# Fitting a nanobody to a DUF4296 domain-containing protein

How can one small binder meet oily side chains, charges of both signs and a stretch of loop all at once? That is the problem posed by this site on a DUF4296 domain-containing protein from Flavobacteriia. Covering hydrophobic surface generally pays, but covering a charge costs energy unless a polar partner replaces the lost water.

Target sequence: MKKVIYLCVVFAIFGCSKNPVQQPKVLLDEETMENILFDVAILQSAKANSPEVLQSNNIDTKDFIYKKYKIDSATYHQNNRYYAGDVRKHKHMHKRVLARLEELTKSQTNTITK

Starting nanobody: QVQLQESGGGLVQPGGSLRLSCAASGFIFSDNLIYWVRQAPEKGLEWVSVIIGYLGLVYYADSVKGRFTVSRDNAKNTLYLQMNSLKPEDAAQYYCAKRMYTAGGESTLVRGQGTQVTVSS

Computed backbone of the complex, before any changes:
Amino acid sequence: MKKVIYLCVVFAIFGCSKNPVQQPKVLLDEETMENILFDVAILQSAKANSPEVLQSNNIDTKDFIYKKYKIDSATYHQNNRYYAGDVRKHKHMHKRVLARLEELTKSQTNTITK
Amino acid sequence: QVQLQESGGGLVQPGGSLRLSCAASGFIFSDNLIYWVRQAPEKGLEWVSVIIGYLGLVYYADSVKGRFTVSRDNAKNTLYLQMNSLKPEDAAQYYCAKRMYTAGGESTLVRGQGTQVTVSS
């Protein structure tokens, strides 16, 4: 009985932070952060390869992200550092972002998987 | 509540044209990526096109390039698919769709009820 109680208490105490980077004041969930990273990747590509598209749509890349996700620069950068400090999660997030980008440009696949 | 409603399907002869509409509510097209997909009988969903709403950039499946054109009316929150030079293989139920992602990388395709395109001689 006592060992089980101590084990539950120990799990509650240890249950949180392996990331050495300080948690942001406003923590964005993984889904939201991944969506931000995806939009940033698209906008950075447009800025580098087709800047006229941004201009004709009146898009400042930073301002667009901050407006769409209702965040400021500090929140964005704090979350970016925080997620980058979790190497495994950060790698998986970027891998999923790349998969989304590839889905946009696939010309050989006529079937969308669920 | 996110809703998508397709319209404008019908019967057309081979070589004919048709314009589909997609009206959205509960979200803004210009902030999102929106797909056109189609499903023929006993087949899976086939990707037709995607528009990056905030850039107005459109990508097409090879099977429809040069024949289909996506356009939009942001004031009406409406997306269009102009289909020219229609072929029998274009016959399908057509959907506009928004992909929703969840934590862990799963996604679902939120779509309307679709509109039928039939191509017959």

All structures and outcomes here are computed predictions, and none has been checked by measurement. Numbering runs sequentially along each chain and follows no antibody scheme. Each step changes the incumbent, the best binder so far, and is compared with it.

## Step 1: L55M

Q: Binder Leu55, in CDR2, rests against target Ala46 and Val53, and its backbone hydrogen-bonds to target Asn57. Is L55M likely to make the binder stickier?

A: No, likely far less sticky. The variant cannot be placed reliably on the target. Methionine is also hydrophobic, so leucine's branched shape may matter.

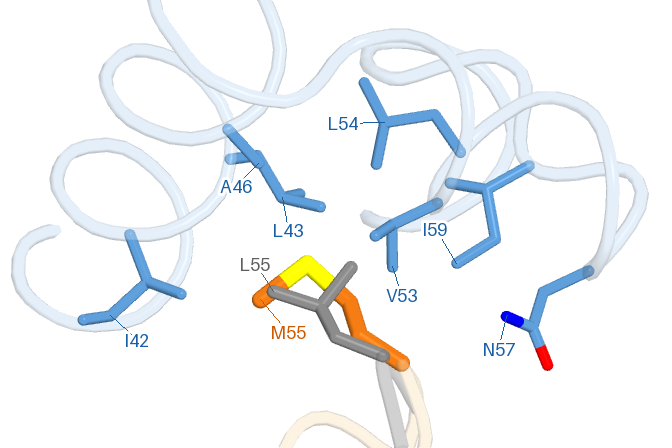
L55M is shown with the old side chain gray, the new one orange, and target residues, including Ala46, Val53 and Asn57, blue. Each close-up shows one of several predicted models, with close polar atoms joined by dashes; some don't hold up in repeat predictions, and the text doesn't count them.

## Step 2: L55S and R99F

Q: Binder Leu55 touches target Ala46 and Val53, while binder Arg99, in CDR3, forms a salt bridge with target Glu103. Hypothetically, would L55S with R99F make binding worse or better?

A: Far worse, by prediction. The new contacts are uncertain. Serine offers little oily surface and phenylalanine has no charge, so either change could be responsible.

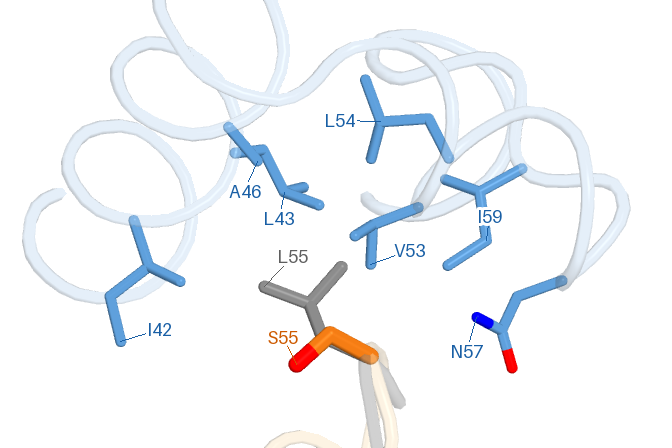
L55S is overlaid on the incumbent's pose near target Ala46 and Val53.

## Step 3: L55V and M100D

Q: Binder Leu55 meets target Ala46 and Val53, whereas Met100 in CDR3 has no consistent partner. Would L55V with M100D make the binder better?

A: Probably not; it looks worse. No dependable arrangement emerges. Valine may be too short, though its effect cannot be separated from that of the added charge.

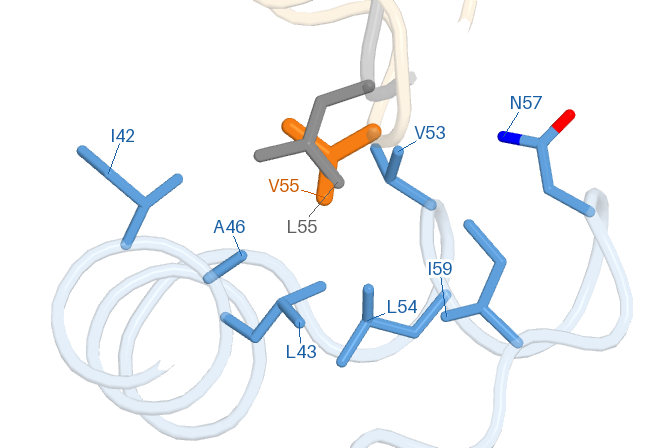
L55V appears beside target Ala46, Val53 and Asn57.

## Step 4: Y54K and S107Q

Q: Binder Tyr54, in CDR2, hydrogen-bonds to target Asp39 and nestles against target Ile42, Leu43 and Phe64. Binder Ser107, in CDR3, grazes target Lys114. Would you expect Y54K with S107Q to loosen the hold?

A: Yes, the predicted hold loosens greatly. The complex is poorly defined. Lysine could in principle pair with an aspartate, but probably cannot replace a ring among oily neighbours. S107Q may also contribute.

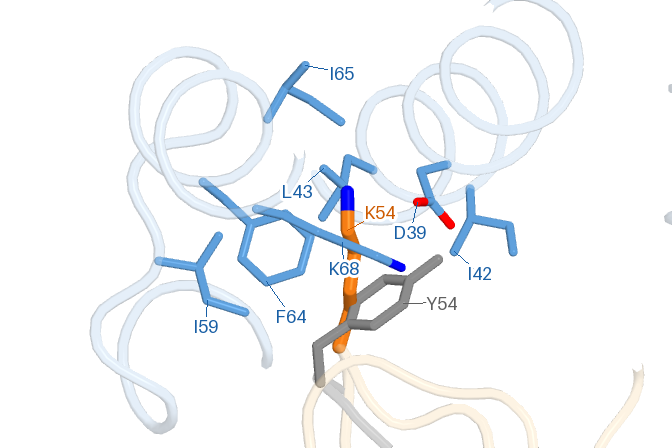
Y54K is superimposed on the incumbent's pose among target Asp39, Ile42, Leu43 and Phe64.

## Step 5: V50Y

Q: Binder Val50, in CDR2, touches target Leu104. Could you help me understand the effect of V50Y on recognition?

A: Predicted recognition suffers badly. There is no trustworthy placement to inspect, but tyrosine may be too bulky for a space that suits valine.

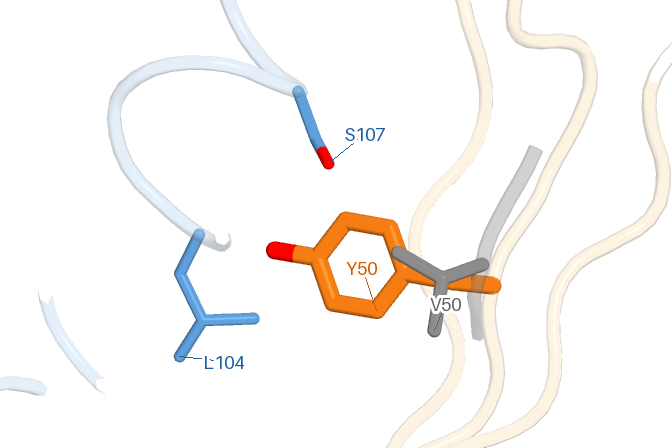
V50Y is shown with target Leu104 and Ser107.

## Step 6: Y59R

Q: Binder Tyr59, in CDR2, makes no lasting contact with the target. Is Y59R likely to make the binder stickier?

A: No, likely much less sticky. The binder's position becomes uncertain, and the contacts do not explain the loss.

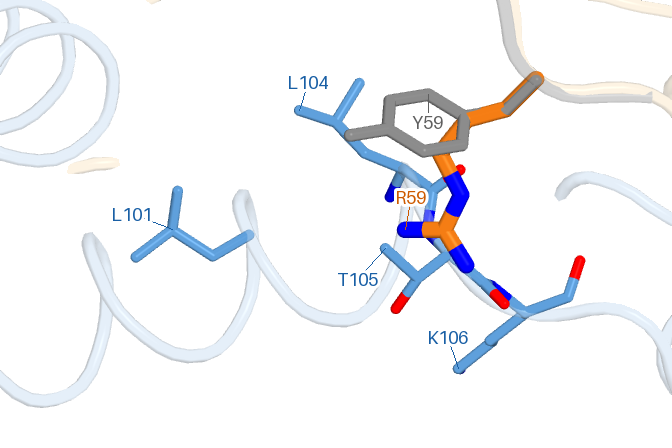
Y59R is overlaid on the incumbent's pose with target Leu104, Thr105 and Lys106.

## Step 7: L55K

Q: Binder Leu55 lies against target Ala46 and Val53. Hypothetically, would L55K make binding worse or better?

A: Much worse, in the prediction, with no settled binding geometry. A charge probably suits this oily patch poorly, and lysine, like methionine, lacks leucine's branching.

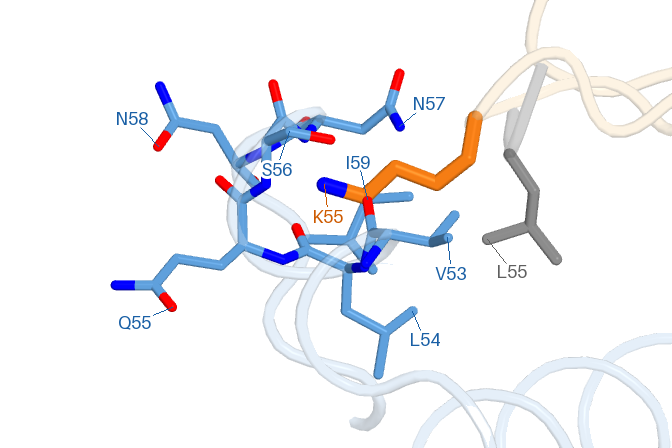
L55K is superimposed on the incumbent's pose near target Val53 and Asn57.

## Step 8: L57H

Q: Binder Leu57, in CDR2, only brushes target Val53. Would L57H make the binder better?

A: Probably not; it looks far worse. Its contacts cannot be assigned reliably. A polar ring may be unwelcome beside the oily patch, though so light a contact hardly explains so large a loss.

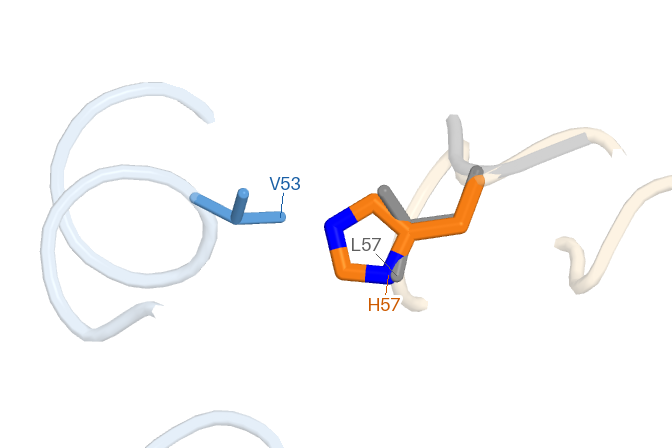
L57H is overlaid on the incumbent's pose beside target Val53.

## Step 9: R99N

Q: Binder Arg99 pairs with the negative charge of target Glu103. Would you expect R99N to loosen the hold?

A: Yes, the modelled hold loosens sharply. No convincing complex results. Asparagine is shorter and neutral, so losing the salt bridge is a likely cause.

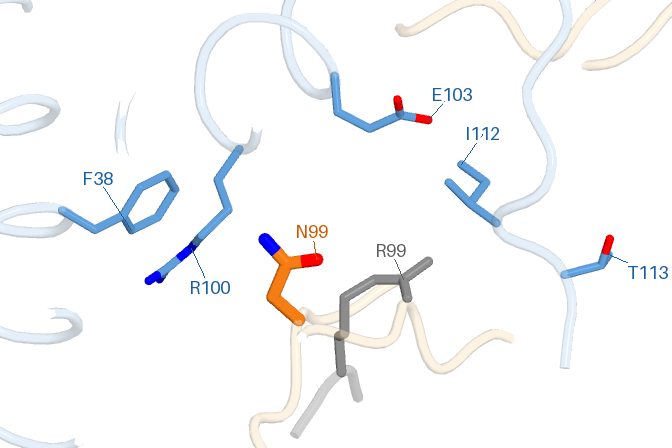
R99N appears with target Glu103, Ile112 and Thr113.

## Step 10: Y101K and T102K

Q: In CDR3, binder Tyr101 leans on target Arg100, while binder Thr102 has no regular partner. I wonder how Y101K with T102K affects recognition?

A: Predicted recognition suffers. Where the lysines sit is unclear. Two added positive charges near target Arg100 might be repelled, but neither change is tested alone.

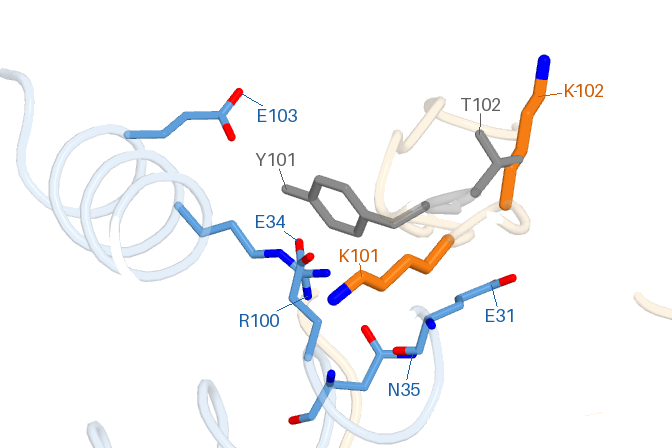
Y101K and T102K are overlaid on the incumbent's pose near target Glu31, Glu34 and Arg100.

## Step 11: Y59W and Y101P

Q: Binder Tyr59 has no persistent contact, and binder Tyr101 touches target Arg100. Is Y59W with Y101P likely to make the binder stickier?

A: No, likely far less sticky. The fit is unresolved. Proline may distort CDR3, or the larger tryptophan may crowd its surroundings.

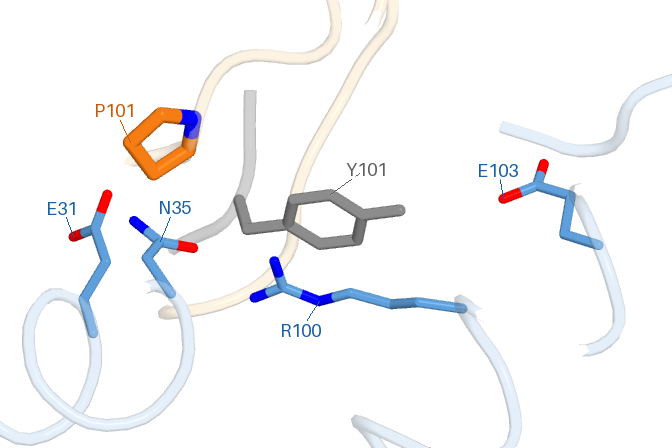
Y101P is superimposed on the incumbent's pose near target Arg100 and Glu103.

## Step 12: D31F and T102I

Q: The backbone of binder Asp31, in CDR1, hydrogen-bonds to target Lys68, while binder Thr102 lacks a stable partner. Hypothetically, would D31F with T102I make binding worse or better?

A: Far worse, as computed. The new interface is too uncertain to read. Removing a negative charge near that lysine may hurt, although T102I could share the blame.

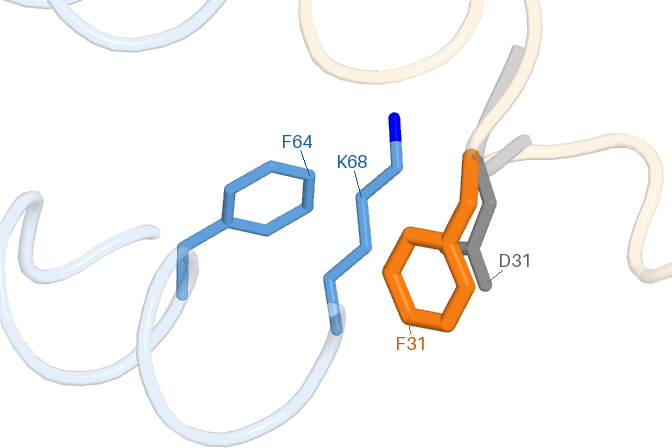
D31F is overlaid on the incumbent's pose beside target Phe64 and Lys68.

## Step 13: T102Y

Q: Binder Thr102 sits in CDR3 without consistently reaching the target. Would T102Y make the binder better?

A: Probably, yes, and this variant becomes the incumbent. The tyrosine just grazes target Glu31, while binder Leu109 gains contact with target Ile112. The benefit may be indirect, with the ring influencing how CDR3 settles.

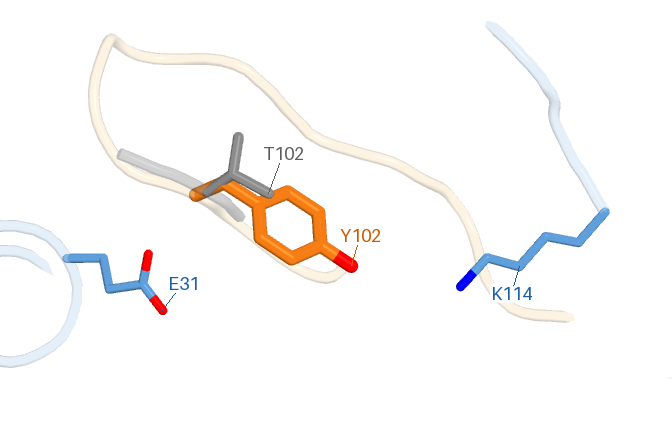
T102Y is shown with target Glu31 and Lys114.

## Step 14: Y101N

Q: In the incumbent carrying T102Y, binder Tyr101 still rests on target Arg100. Would you expect Y101N to loosen the hold?

A: Yes, the predicted hold loosens greatly. The variant has no reliable placement. In this sequence, asparagine apparently fails to make up for the lost contact between ring and arginine.

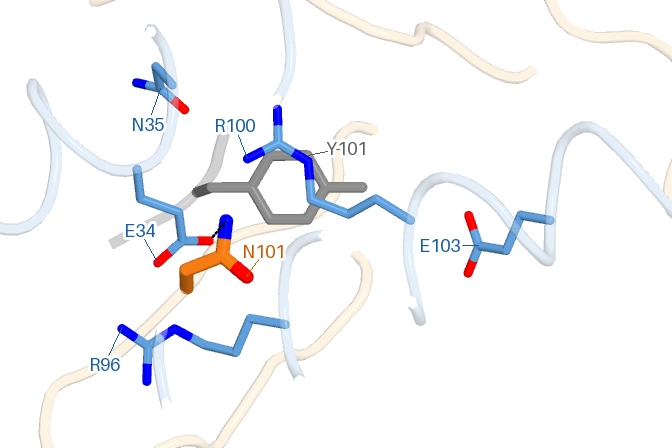
Y101N appears among target Glu34, Arg96 and Arg100.

## Step 15: L33V

Q: Binder Leu33, in CDR1, touches target Phe38, Ile42 and Leu104. Could you help me understand what L33V does to recognition?

A: Predicted recognition improves, and L33V joins T102Y in the incumbent. Valine keeps only the contact with target Phe38. However, binder Tyr35 gains a hydrogen bond to target Glu103, and binder Leu45 and Trp47 settle against target Lys114 and Asn110, respectively. A smaller side chain may let the surrounding surfaces close together.

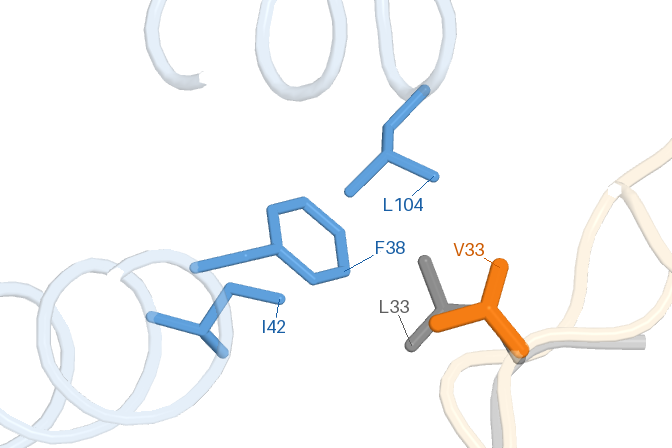
L33V is shown with target Phe38, Ile42 and Leu104.

## Step 16: R99N

Q: Binder Arg99 now has its salt bridge to target Glu103 plus hydrogen bonds to the backbone and side chain of target Thr113. Is R99N likely to make this incumbent stickier?

A: No, likely far less sticky. Asparagine finds no lasting partner and the binder shifts. Binder Tyr35 loses its hydrogen bond to target Glu103, and binder Tyr35 and Val37 both lose contact with target Ile112. Arginine's reach and charge seem to keep this region aligned.

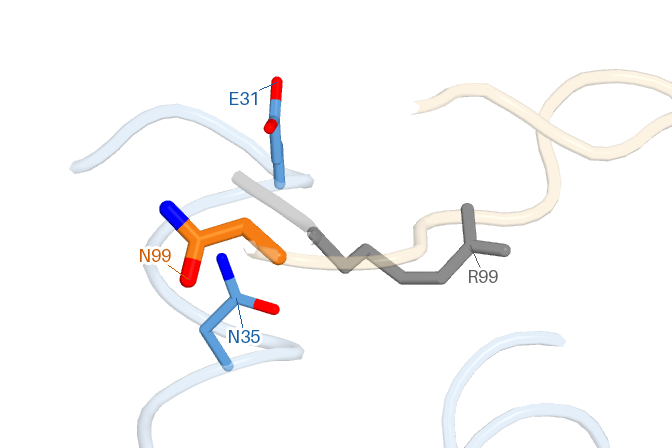
R99N is shown near target Glu31 and Asn35, with the incumbent overlaid on the new pose.

## Step 17: N32D

Q: Binder Asn32, in CDR1, lightly touches target Lys68. Hypothetically, would N32D make binding worse or better?

A: Neither, by prediction, so the change is not kept. Aspartate still only skims the lysine, though binder Asp31 gains contact with target Phe64. Opposite charges that meet so loosely probably add little.

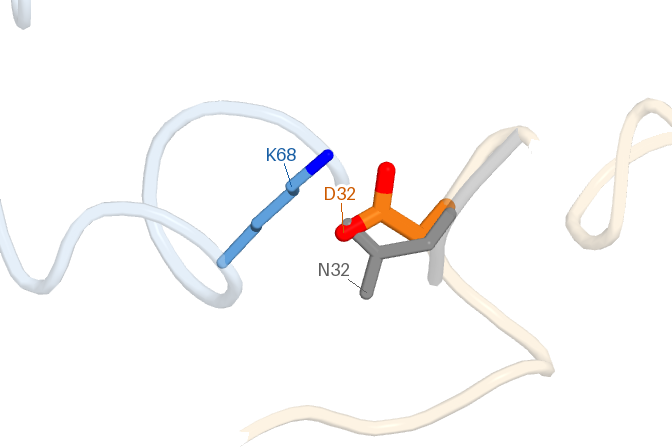
N32D appears beside target Lys68.

## Step 18: F29I and Y101N

Q: Binder Phe29, in CDR1, has no regular target contact, and binder Tyr101 lies against target Arg100. Would F29I with Y101N make the binder better?

A: Probably, yes, by a large margin, and both changes are kept. Binder Asn101 now rests against target Glu34 and hydrogen-bonds to it, while binder Ile29 has no consistent partner. An amide suits a carboxylate, yet Y101N fares badly in step 14, where both L33V and F29I are absent. Either or both may position the loops so that asparagine can reach its partner, and no single change can take the credit.

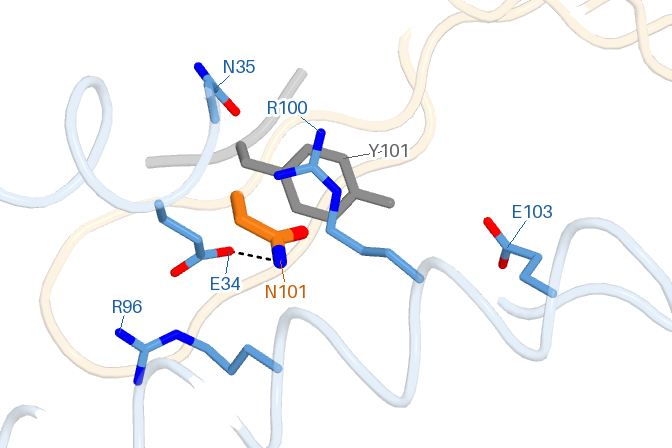
Y101N is shown with target Glu34, Asn35 and Arg100.

## The resulting design

The best design overall carries F29I, L33V, Y101N and T102Y. It is predicted to bind far better than the start, with a confidently modelled interface.

Final sequence: QVQLQESGGGLVQPGGSLRLSCAASGFIISDNVIYWVRQAPEKGLEWVSVIIGYLGLVYYADSVKGRFTVSRDNAKNTLYLQMNSLKPEDAAQYYCAKRMNYAGGESTLVRGQGTQVTVSS

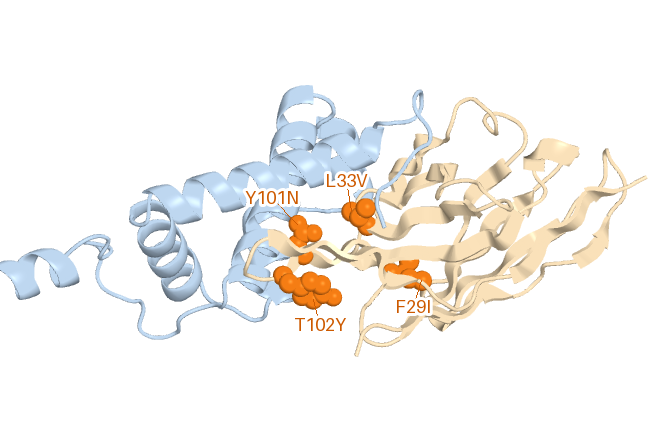
The whole final complex shows the target in pale blue and the binder in pale orange, with side chains that differ from the start as orange spheres.

## What this target wants from a binder

The predictions favor closely fitted hydrophobic side chains in CDR2: Val50 against target Leu104, and Leu55 and Leu57 against target Val53. Binder Tyr54 supplies a ring for target Ile42, Leu43 and Phe64, along with a hydrogen bond to target Asp39. At binder position 33, facing target Phe38, valine is preferred to leucine.

They also favor polar partners for the target's glutamates. Binder Arg99 pairs with target Glu103, supported by binder Tyr35. Binder Asn101 serves target Glu34, but is favored only in the variant that also has Ile29 and Val33. Tyrosine is preferred to threonine at binder position 102, despite little direct contact.

The binder's framework residues Val37, Leu45, Glu46 and Trp47 hold the target's terminal loop around Asn110 and Ile112 in the model, partly through backbone hydrogen bonds, though no step tests them.

The predictions argue against bulk at binder position 50, replacing either leucine at 55 or 57, and removing the long positive side chain at 99. They also caution against treating a residue such as binder Tyr59 as free to change simply because it has no lasting contact with the target.